# Nanobody side chains at the surface of a recombinase

The target is a resolvase/invertase-type recombinase catalytic domain-containing protein from Anaerolineae.

Target sequence: MDTKPLTSHEPARYRLLLQGRLSADWNDWLTDFVVAYEGEGQLVVTTITGTVRDQAGLFGLLSYVRDLGVPLIAVEWIN

Starting nanobody, numbered sequentially along its chain: EVQLVESGGGVVQPGGSLRLSCVASRITFSLNAVAWYRQTPGNQRDWLATITSEDITKYADSVKGRFTVSRDNAKNTVYLQMNSLRPEDTALYYCRDFRYGYWGQGTLVTVSS

The predicted pose of the binder on its target:
Amino acid sequence: MDTKPLTSHEPARYRLLLQGRLSADWNDWLTDFVVAYEGEGQLVVTTITGTVRDQAGLFGLLSYVRDLGVPLIAVEWIN
Amino acid sequence: EVQLVESGGGVVQPGGSLRLSCVASRITFSLNAVAWYRQTPGNQRDWLATITSEDITKYADSVKGRFTVSRDNAKNTVYLQMNSLRPEDTALYYCRDFRYGYWGQGTLVTVSS
């Protein structure tokens, strides 16, 4: 198993889990990410998966997601 | 009811500059991500730039280095500063609120020699 330590200045793949469904979209911040939905009704969750350029890119994505007004459940580094 | 109103569009020569404004009523931009889009005849709306409530910005490659998005929370306004304008920047420009998904009516920018 070749697990590398996470570094601040290299690309890293993340998965975000949000409570609820995102609004209908146009091309925006998430164009380079995979957005998927699981579950139904009030139990639906949104998964956002993709690569950020560095840790600053991660916090930019989190700032954007916070402003969507959908609760954040989890942030997971995918090595 | 919520309204987003764009303004500042007009006719400008190539190489010129314009500043667009997006003013919101009944929502507070200081808590929302806001984006700019444009639409040319016969095409879908293209995303240009987004600013978060923490002033973190992202730009489409086509406008990076020429356009700057900013906000003035005291005026509940988001701006798009457009420099080095080209004829292909001619379009109807819209702002969009991402928390609630509202769009403005658009402001026309024409870049012609």
């Amino acid at each position: 198993m070749d697990t590398k330590p996470l570094t601040s200045h290299e690309p890293a793949r993340y998965r975000l889990l949000l409570q609820g469904r995102l609004s209908a979209d146009w091309n925006d911040w998430l164009t380079d990410f995979v957005v998927a939905y699981e579950g139904e009704g009030q139990l639906v969750v949104t998964t956002i998966t993709g690569t950020v350029r560095d840790q600053a890119g991660l916090f930019g994505l989190l700032s954007y997601v916070r402003d969507l007004g959908v609760p954040l459940i989890a942030v997971e580094w995918i090595n | 009811e919520v309204q987003l109103v764009e303004s500042g569009g007009g006719v400008v020569q190539p190489g010129g500059s314009l500043r667009l404004s997006c003013v919101a009523s009944r929502i507070t931009f200081s808590l929302n991500a806001v984006a700019w889009y444009r639409q040319t005849p016969g095409n879908q709306r293209d995303w240009l730039a987004t600013i978060t409530s923490e002033d973190i910005t992202k730009y489409a490659d086509s406008v990076k280095g020429r356009f700057t998005v900013s906000r003035d929370n005291a005026k509940n306004t988001v701006y798009l500063q457009m420099n080095s304008l080209r004829p292909e920047d001619t379009a109807l420009y819209y702002c969009r609120d991402f928390r609630y998904g509202y769009w403005g009516q658009g402001t026309l920018v024409t870049v012609s020699s």

All structures here are computed, so every effect on binding is a prediction, not a measurement.

## Around the target's Trp29

The first design changes the binder's lysine 58 to leucine, arginine 96 to asparagine and arginine 99 to serine, and is predicted to be very harmful. Originally, Lys58 lies against the target's Trp29 and hydrogen-bonds to its backbone, while Arg96 rests on the target's Trp26. The variant has no reliable placement. Removing three positive charges near an acidic loop may be the cause, and the starting nanobody remains the current lead.

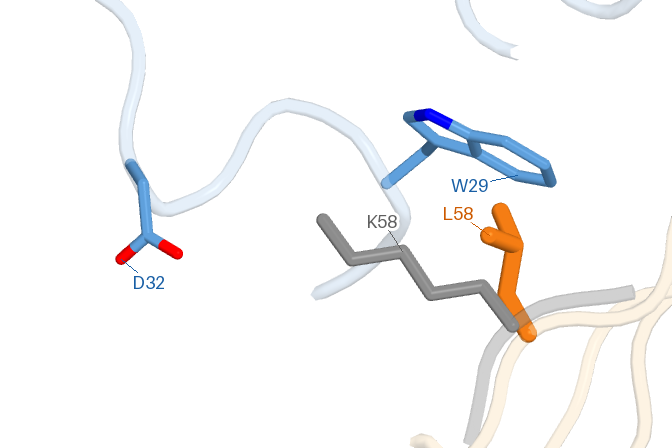
Lysine 58 to leucine, overlaid on the earlier pose, with the old side chain gray, the new one orange and target Trp29 and Asp32 blue. Dashes in these pictures mark polar contacts in a single prediction; only those that persist from model to model count as bonds in the text.

Swapping isoleucine 56 to phenylalanine and threonine 57 to valine is expected to help greatly. In CDR2, Ile56 meets the target's Trp29 and Gly60, whereas Phe56 covers Phe59, Gly60 and Ser63 on a target helix. Glycine leaves room on a helix surface, which plausibly suits a flat ring. Binder position 57 only grazes target Trp29 either way, and binder Lys58 gains a salt bridge to target Asp32. Both swaps enter the current lead.

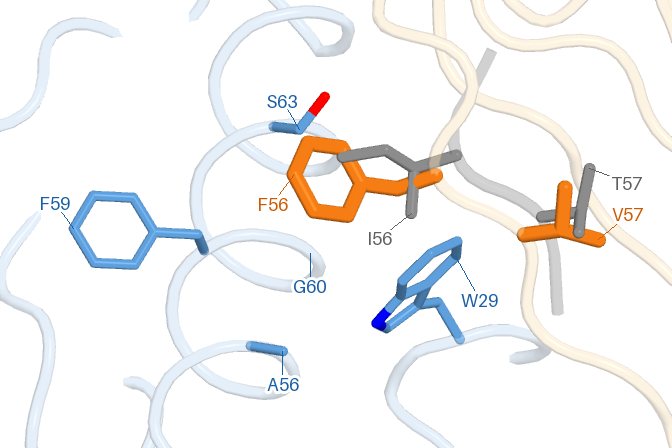
Isoleucine 56 to phenylalanine and threonine 57 to valine, with target Trp29, Phe59, Gly60 and Ser63.

Threonine 50 to isoleucine, with phenylalanine 98 to leucine, is predicted to be harmless but brings no gain. Ile50 keeps threonine's contacts with target Trp29 and Tyr64 but cannot hydrogen-bond to target Asp28. In CDR3, Leu98 only brushes the target's Trp26, where phenylalanine sits firmly, and the binder's Lys58 salt bridge disappears. These losses apparently cost little, and the current lead stays.

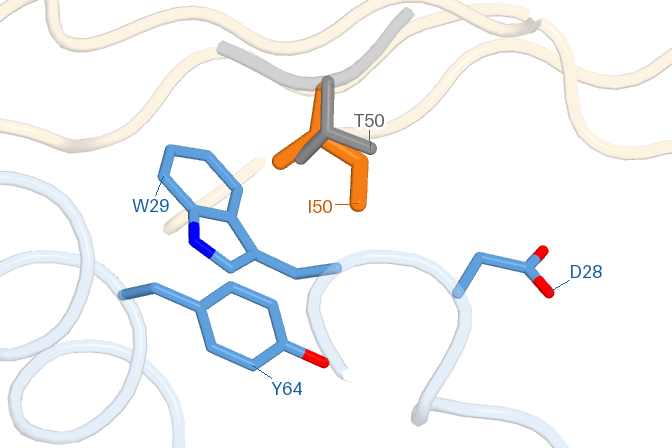
Threonine 50 to isoleucine, beside target Asp28, Trp29 and Tyr64.

## The CDR loops and the target helix

A design with serine 53 to glycine and arginine 96 to leucine is far inferior by the score. In the current lead, Ser53 hydrogen-bonds to the target's Arg66 and Asp67, and Arg96 pairs with the target's Asp25. Neither replacement has a polar side chain, which may be why no dependable pose emerges.

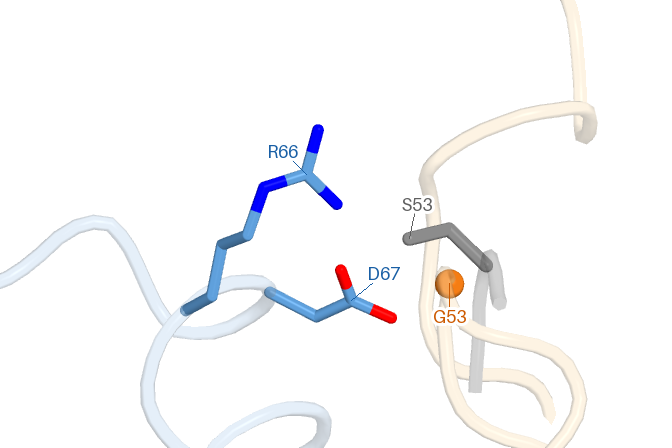
Serine 53 to glycine, overlaid on the earlier pose near target Arg66 and Asp67.

Changing asparagine 32 to threonine, threonine 52 to tryptophan and phenylalanine 56 to tyrosine is expected to hurt badly. The binder's Asn32 is peripheral, but Thr52 nestles among target Trp29, Ser63 and Tyr64, hydrogen-bonding to the serine. Tryptophan is probably too large there, although the added hydroxyl on Tyr56 could also interfere. The variant's position is too uncertain to assign contacts.

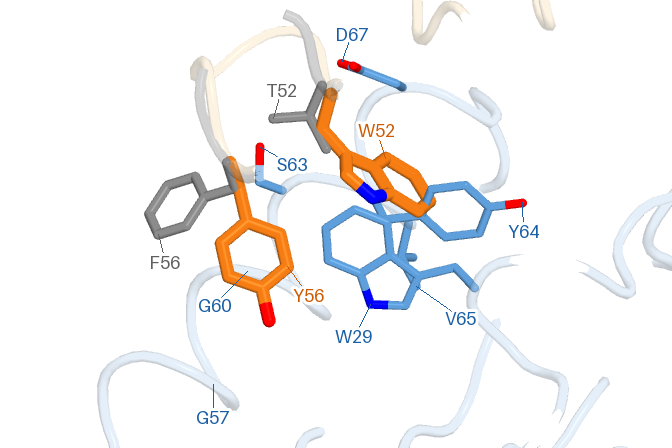
Threonine 52 to tryptophan and phenylalanine 56 to tyrosine, overlaid on the earlier pose near target Trp29, Gly60, Ser63 and Tyr64.

Leucine 31 to asparagine and asparagine 32 to histidine together are predicted to be harmless, with no real change. Both CDR1 positions just skim the target's Asp67 before and after, so their chemistry seems to matter little here. The swaps are not kept.

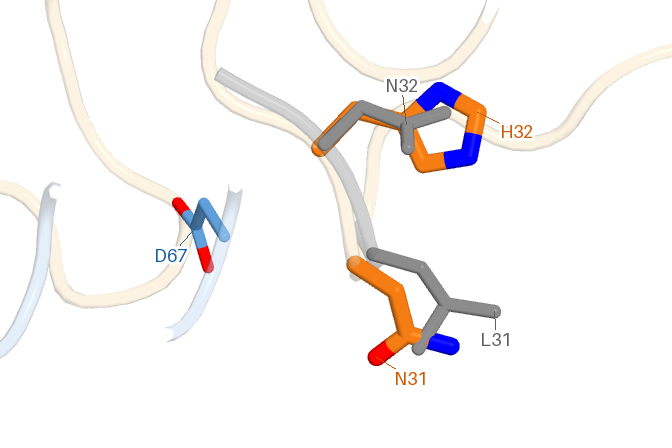
Leucine 31 to asparagine and asparagine 32 to histidine, near target Asp67.

The next design combines threonine 52 to lysine, serine 53 to arginine and phenylalanine 98 to tryptophan, and is predicted to be severely harmful. It cannot be placed with confidence. Two small hydrogen-bonding residues give way to long positive ones near the target's Arg66, suggesting both crowding and repulsion. The larger ring at binder position 98, where phenylalanine leans on target Trp26, may add to the problem.

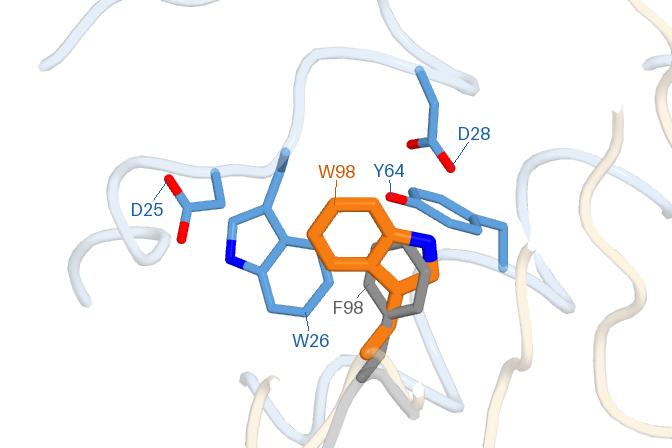
Phenylalanine 98 to tryptophan, overlaid on the earlier pose beside target Asp25, Trp26, Asp28 and Tyr64.

Leucine 31 to proline, glutamate 54 to aspartate and phenylalanine 98 to methionine give a design that is superior by the score. Pro31 remains marginal. Asp54 keeps glutamate's hydrogen bond to target Ser63 and salt bridge to target Arg66, despite lying near the negative Asp67. Flexible Met98 settles against target Asp28 instead of Trp26.

Elsewhere, binder Ala33 and Trp47 gain contact with target Tyr64 and Asn27, respectively, while binder Ala33 and Thr52 each lose a hydrogen bond. The overall fit may improve, but no single swap can take the credit. All three join the current lead.

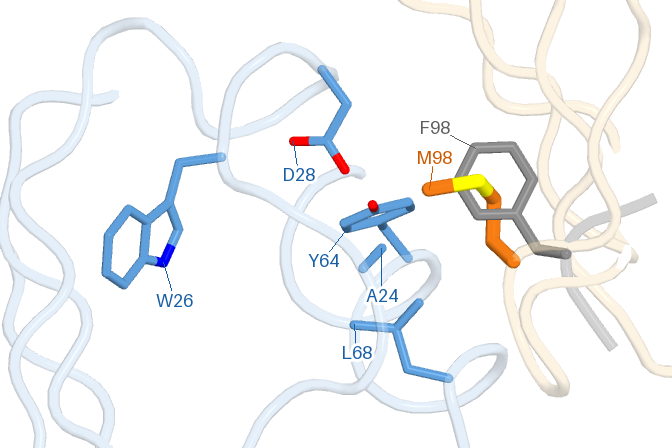
Phenylalanine 98 to methionine, with target Trp26, Asp28, Tyr64 and Leu68.

## Near the target's Arg66 and Asp67

Alanine 33 to leucine with phenylalanine 56 to proline is expected to hurt greatly, and yields no trustworthy pose. Ala33 sits against the target's Tyr64 and Asp67, where leucine may not fit. Proline removes the ring covering the target helix and restricts the CDR2 backbone. Either change could be responsible.

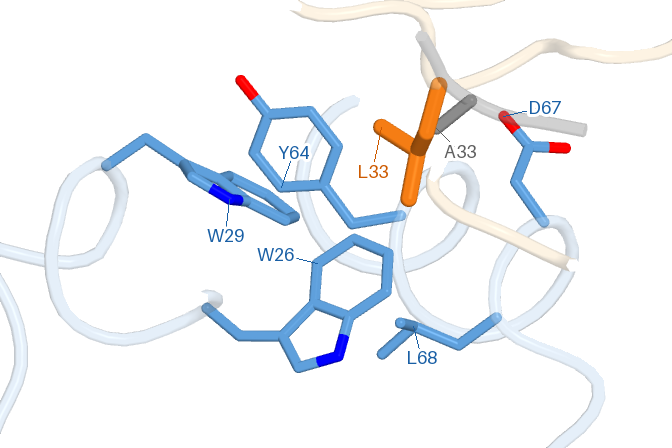
Alanine 33 to leucine, among target Trp26, Trp29, Tyr64, Asp67 and Leu68.

Swapping proline 31 to arginine and serine 53 to lysine is predicted to be harmful. Arg31 finds no lasting partner. Lys53 retains the backbone hydrogen bond to target Asp67 but loses serine's side-chain bonds and brings a positive charge close to target Arg66. Binder Asp54 also loses its bond to target Ser63. These costs appear to outweigh the hydrogen bonds regained by binder Ala33 and Thr52.

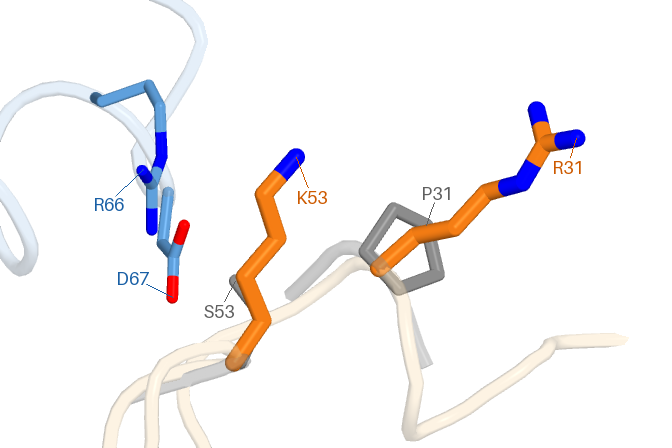
Serine 53 to lysine and proline 31 to arginine, near target Arg66 and Asp67.

With aspartate 54 to glutamine, lysine 58 to serine and arginine 99 to glutamate, the design is much inferior by the score. Neutral Gln54 cannot form the salt bridge to target Arg66, and Ser58 lacks lysine's reach along target Trp29. Glu99 replaces an arginine resting on target Leu68 with an acid, near the target's own Asp67. With no credible pose, these explanations remain tentative.

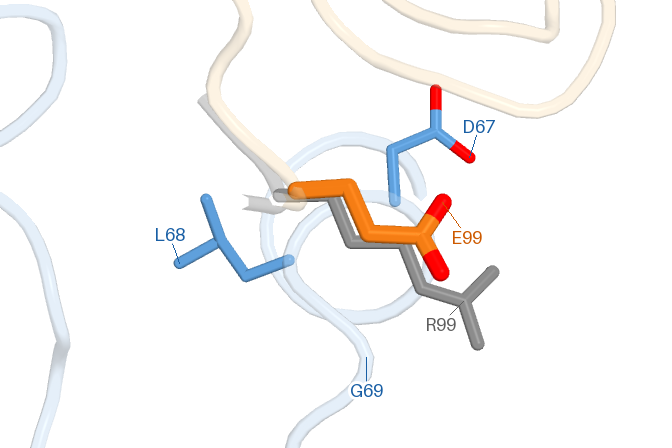
Arginine 99 to glutamate, overlaid on the earlier pose near target Asp67, Leu68 and Gly69.

Proline 31 to histidine plus serine 53 to tryptophan is predicted to be very harmful. The model finds no convincing placement. Since binder position 31 hardly meets the target, the likelier cause is a bulky ring replacing the hydroxyl that bonds to target Arg66 and Asp67.

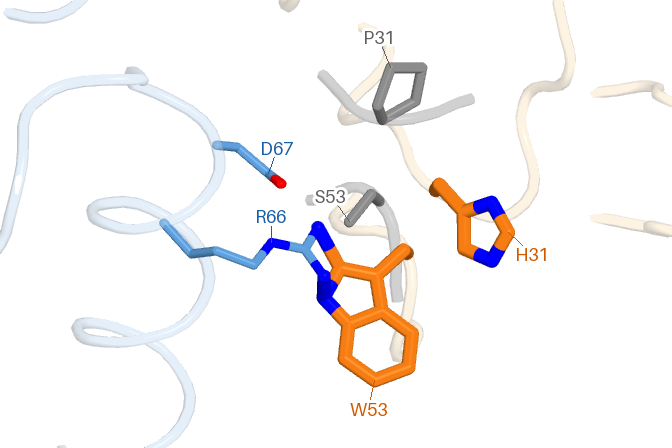
Serine 53 to tryptophan and proline 31 to histidine, beside target Arg66 and Asp67.

Changing alanine 33 to asparagine and methionine 98 to lysine is expected to hurt. Yet Asn33 keeps alanine's contacts and adds a hydrogen bond to the backbone of target Tyr64. Lys98 turns methionine's contact with target Asp28 into a salt bridge and bonds to the backbone of target Asp25. The contacts do not explain the result, though polar groups must shed water to bind, and new bonds may not repay that cost.

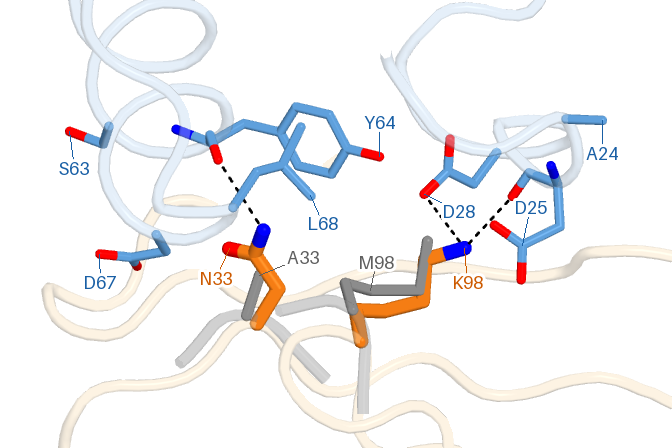
Methionine 98 to lysine and alanine 33 to asparagine, with target Asp25, Asp28, Tyr64 and Asp67.

A design carrying proline 31 to leucine and serine 53 to glycine is inferior by the score. Leu31, like proline, only grazes target Asp67. Gly53 preserves the backbone bond to that residue but has no hydroxyl for the other bonds to target Arg66 and Asp67. That loss probably matters most, even though binder Thr52 recovers its bond to target Ser63.

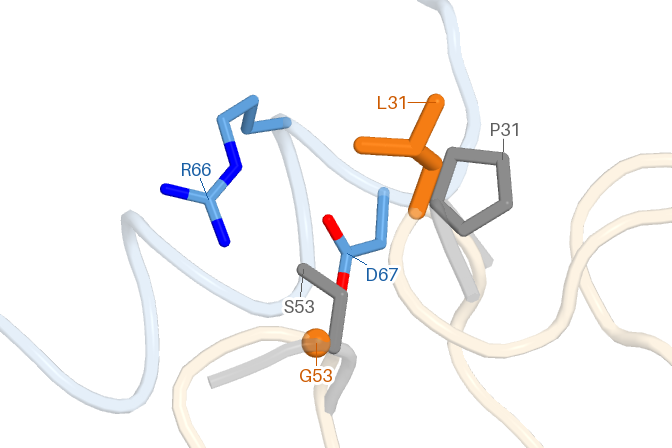
Serine 53 to glycine and proline 31 to leucine, near target Arg66 and Asp67.

## The rim and the center of the interface

Threonine 28 to aspartate, together with valine 57 to threonine, is expected to help. The binder's residue 28, in CDR1, has no stable target contact in either form, and residue 57 still only brushes target Trp29, so contacts offer no explanation. Both swaps pass into the current lead. Because threonine returns at 57 with no apparent penalty, Phe56 looks like the source of their earlier joint gain.

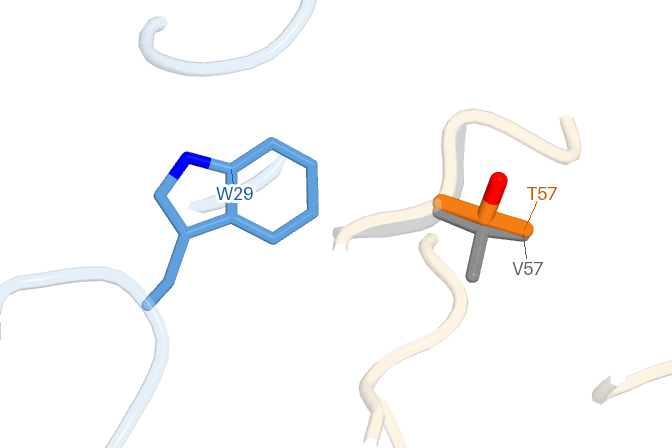
Valine 57 to threonine, next to target Trp29.

Alanine 33 to threonine with arginine 99 to lysine is predicted to be harmful. Thr33 keeps the contact with target Tyr64 and adds hydrogen bonds to target Asp67, while Lys99 holds target Leu68 but loses Gly69. In the binder's framework, Tyr37 loses its bond to the backbone of target Asn27, and Trp47 parts from target Trp29. A local gain may thus come with poorer seating elsewhere.

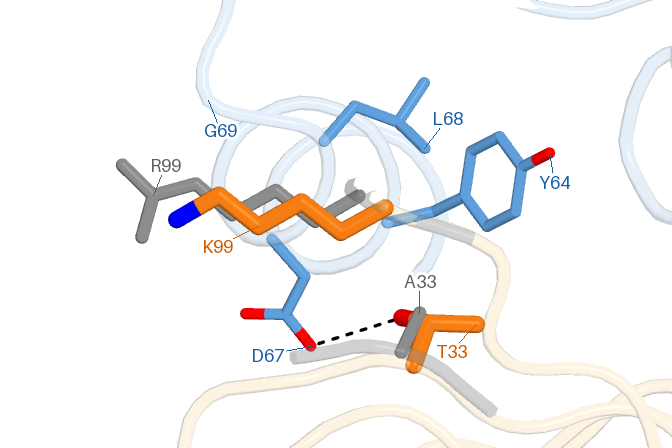
Arginine 99 to lysine and alanine 33 to threonine, with target Tyr64, Asp67, Leu68 and Gly69.

Swapping threonine 52 to tryptophan and phenylalanine 56 to tyrosine, this time without altering position 32, is expected to hurt severely. The nanobody adopts a different pose. Both positions leave the target helix, with Trp52 meeting the target's Pro11, Asp32 and Arg53, and Tyr56 also meeting that arginine. This suggests that the original site cannot accommodate the enlarged pair.

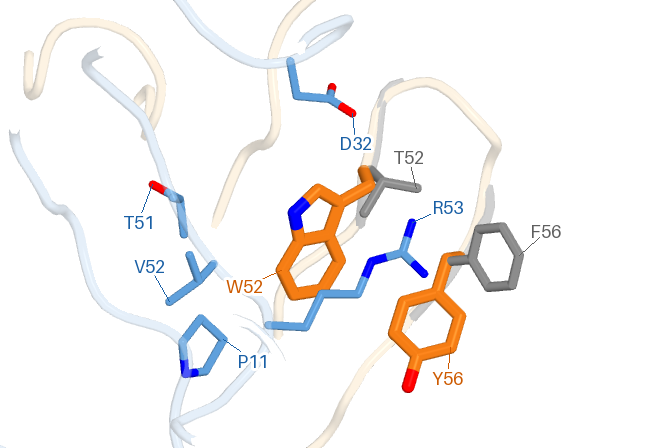
Threonine 52 to tryptophan and phenylalanine 56 to tyrosine, with the old binder overlaid on the new pose near target Pro11, Asp32 and Arg53.

Threonine 50 to isoleucine and arginine 99 to glutamine make a design far inferior by the score. Gln99 keeps arginine's contacts with target Leu68 and Gly69, but not its charge. Ile50 still meets target Trp29, yet both it and binder Ala33 lose target Tyr64, while binder Tyr37 and Trp47 lose their links to target Asn27. Ile50 is tolerated in an earlier design, so the cause may be the missing arginine or the changed surroundings.

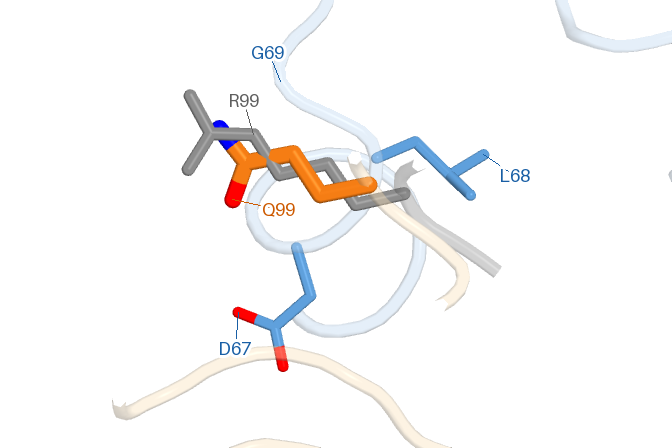
Arginine 99 to glutamine, beside target Asp67, Leu68 and Gly69.

Changing phenylalanine 56 to leucine, threonine 57 to isoleucine and arginine 96 to tyrosine is predicted to be highly harmful. Leu56 only skims the helix that phenylalanine covers, and Ile57 stays peripheral. Tyr96 trades the salt bridge with target Asp25 for contact with target Ala24. Binder Tyr37, Trp47 and Thr52 also lose contacts, and new ones at binder Ala33 and Met98 apparently do not compensate.

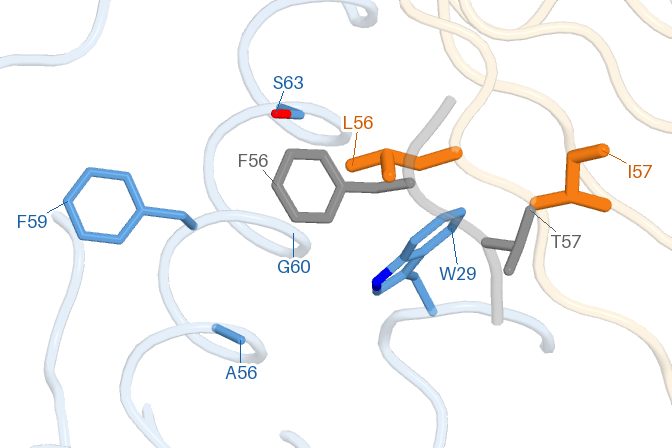
Phenylalanine 56 to leucine and threonine 57 to isoleucine, with target Trp29, Phe59, Gly60 and Ser63.

## The whole interface

The best design carries threonine 28 to aspartate, leucine 31 to proline, glutamate 54 to aspartate, isoleucine 56 to phenylalanine and phenylalanine 98 to methionine. It is far superior to the start by the score, and its interface is modeled with confidence.

Final sequence: EVQLVESGGGVVQPGGSLRLSCVASRIDFSPNAVAWYRQTPGNQRDWLATITSDDFTKYADSVKGRFTVSRDNAKNTVYLQMNSLRPEDTALYYCRDMRYGYWGQGTLVTVSS

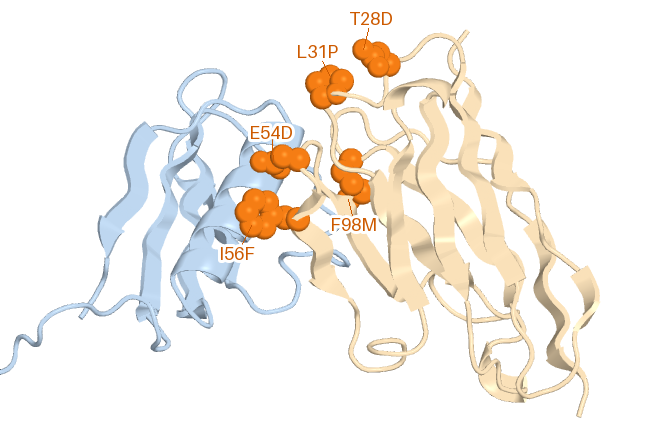
The whole final complex, with the target pale blue, the binder pale orange and side chains that differ from the start as orange spheres.

The predictions favor a binder that spans the target's helix and neighboring acidic loop. On the helix, they favor phenylalanine at binder position 56, over target Phe59, Gly60 and Ser63, and compact residues at binder positions 33, 50 and 52, around target Tyr64. Binder position 53 is best served by serine, bonding to target Arg66 and Asp67, and position 54 by an acid that pairs with that arginine.

Along the loop, they favor binder Lys58 reaching target Trp29 and Asp32, binder Arg96 pairing with target Asp25, and framework Tyr37, Arg45 and Trp47 holding the region around target Asn27. In the binder's CDR3, a nonpolar residue such as methionine suits position 98, and arginine suits 99, beside target Leu68 and Gly69. Binder positions 31, 32 and 57 appear more permissive.

The predictions argue against bulk or positive charge at binder positions 52 and 53, enlarging Ala33, and replacing Lys58, Arg96 or Arg99, although these lessons come from combined swaps. They also caution against judging a swap by its new hydrogen bonds alone, since designs that add them can still fare worse.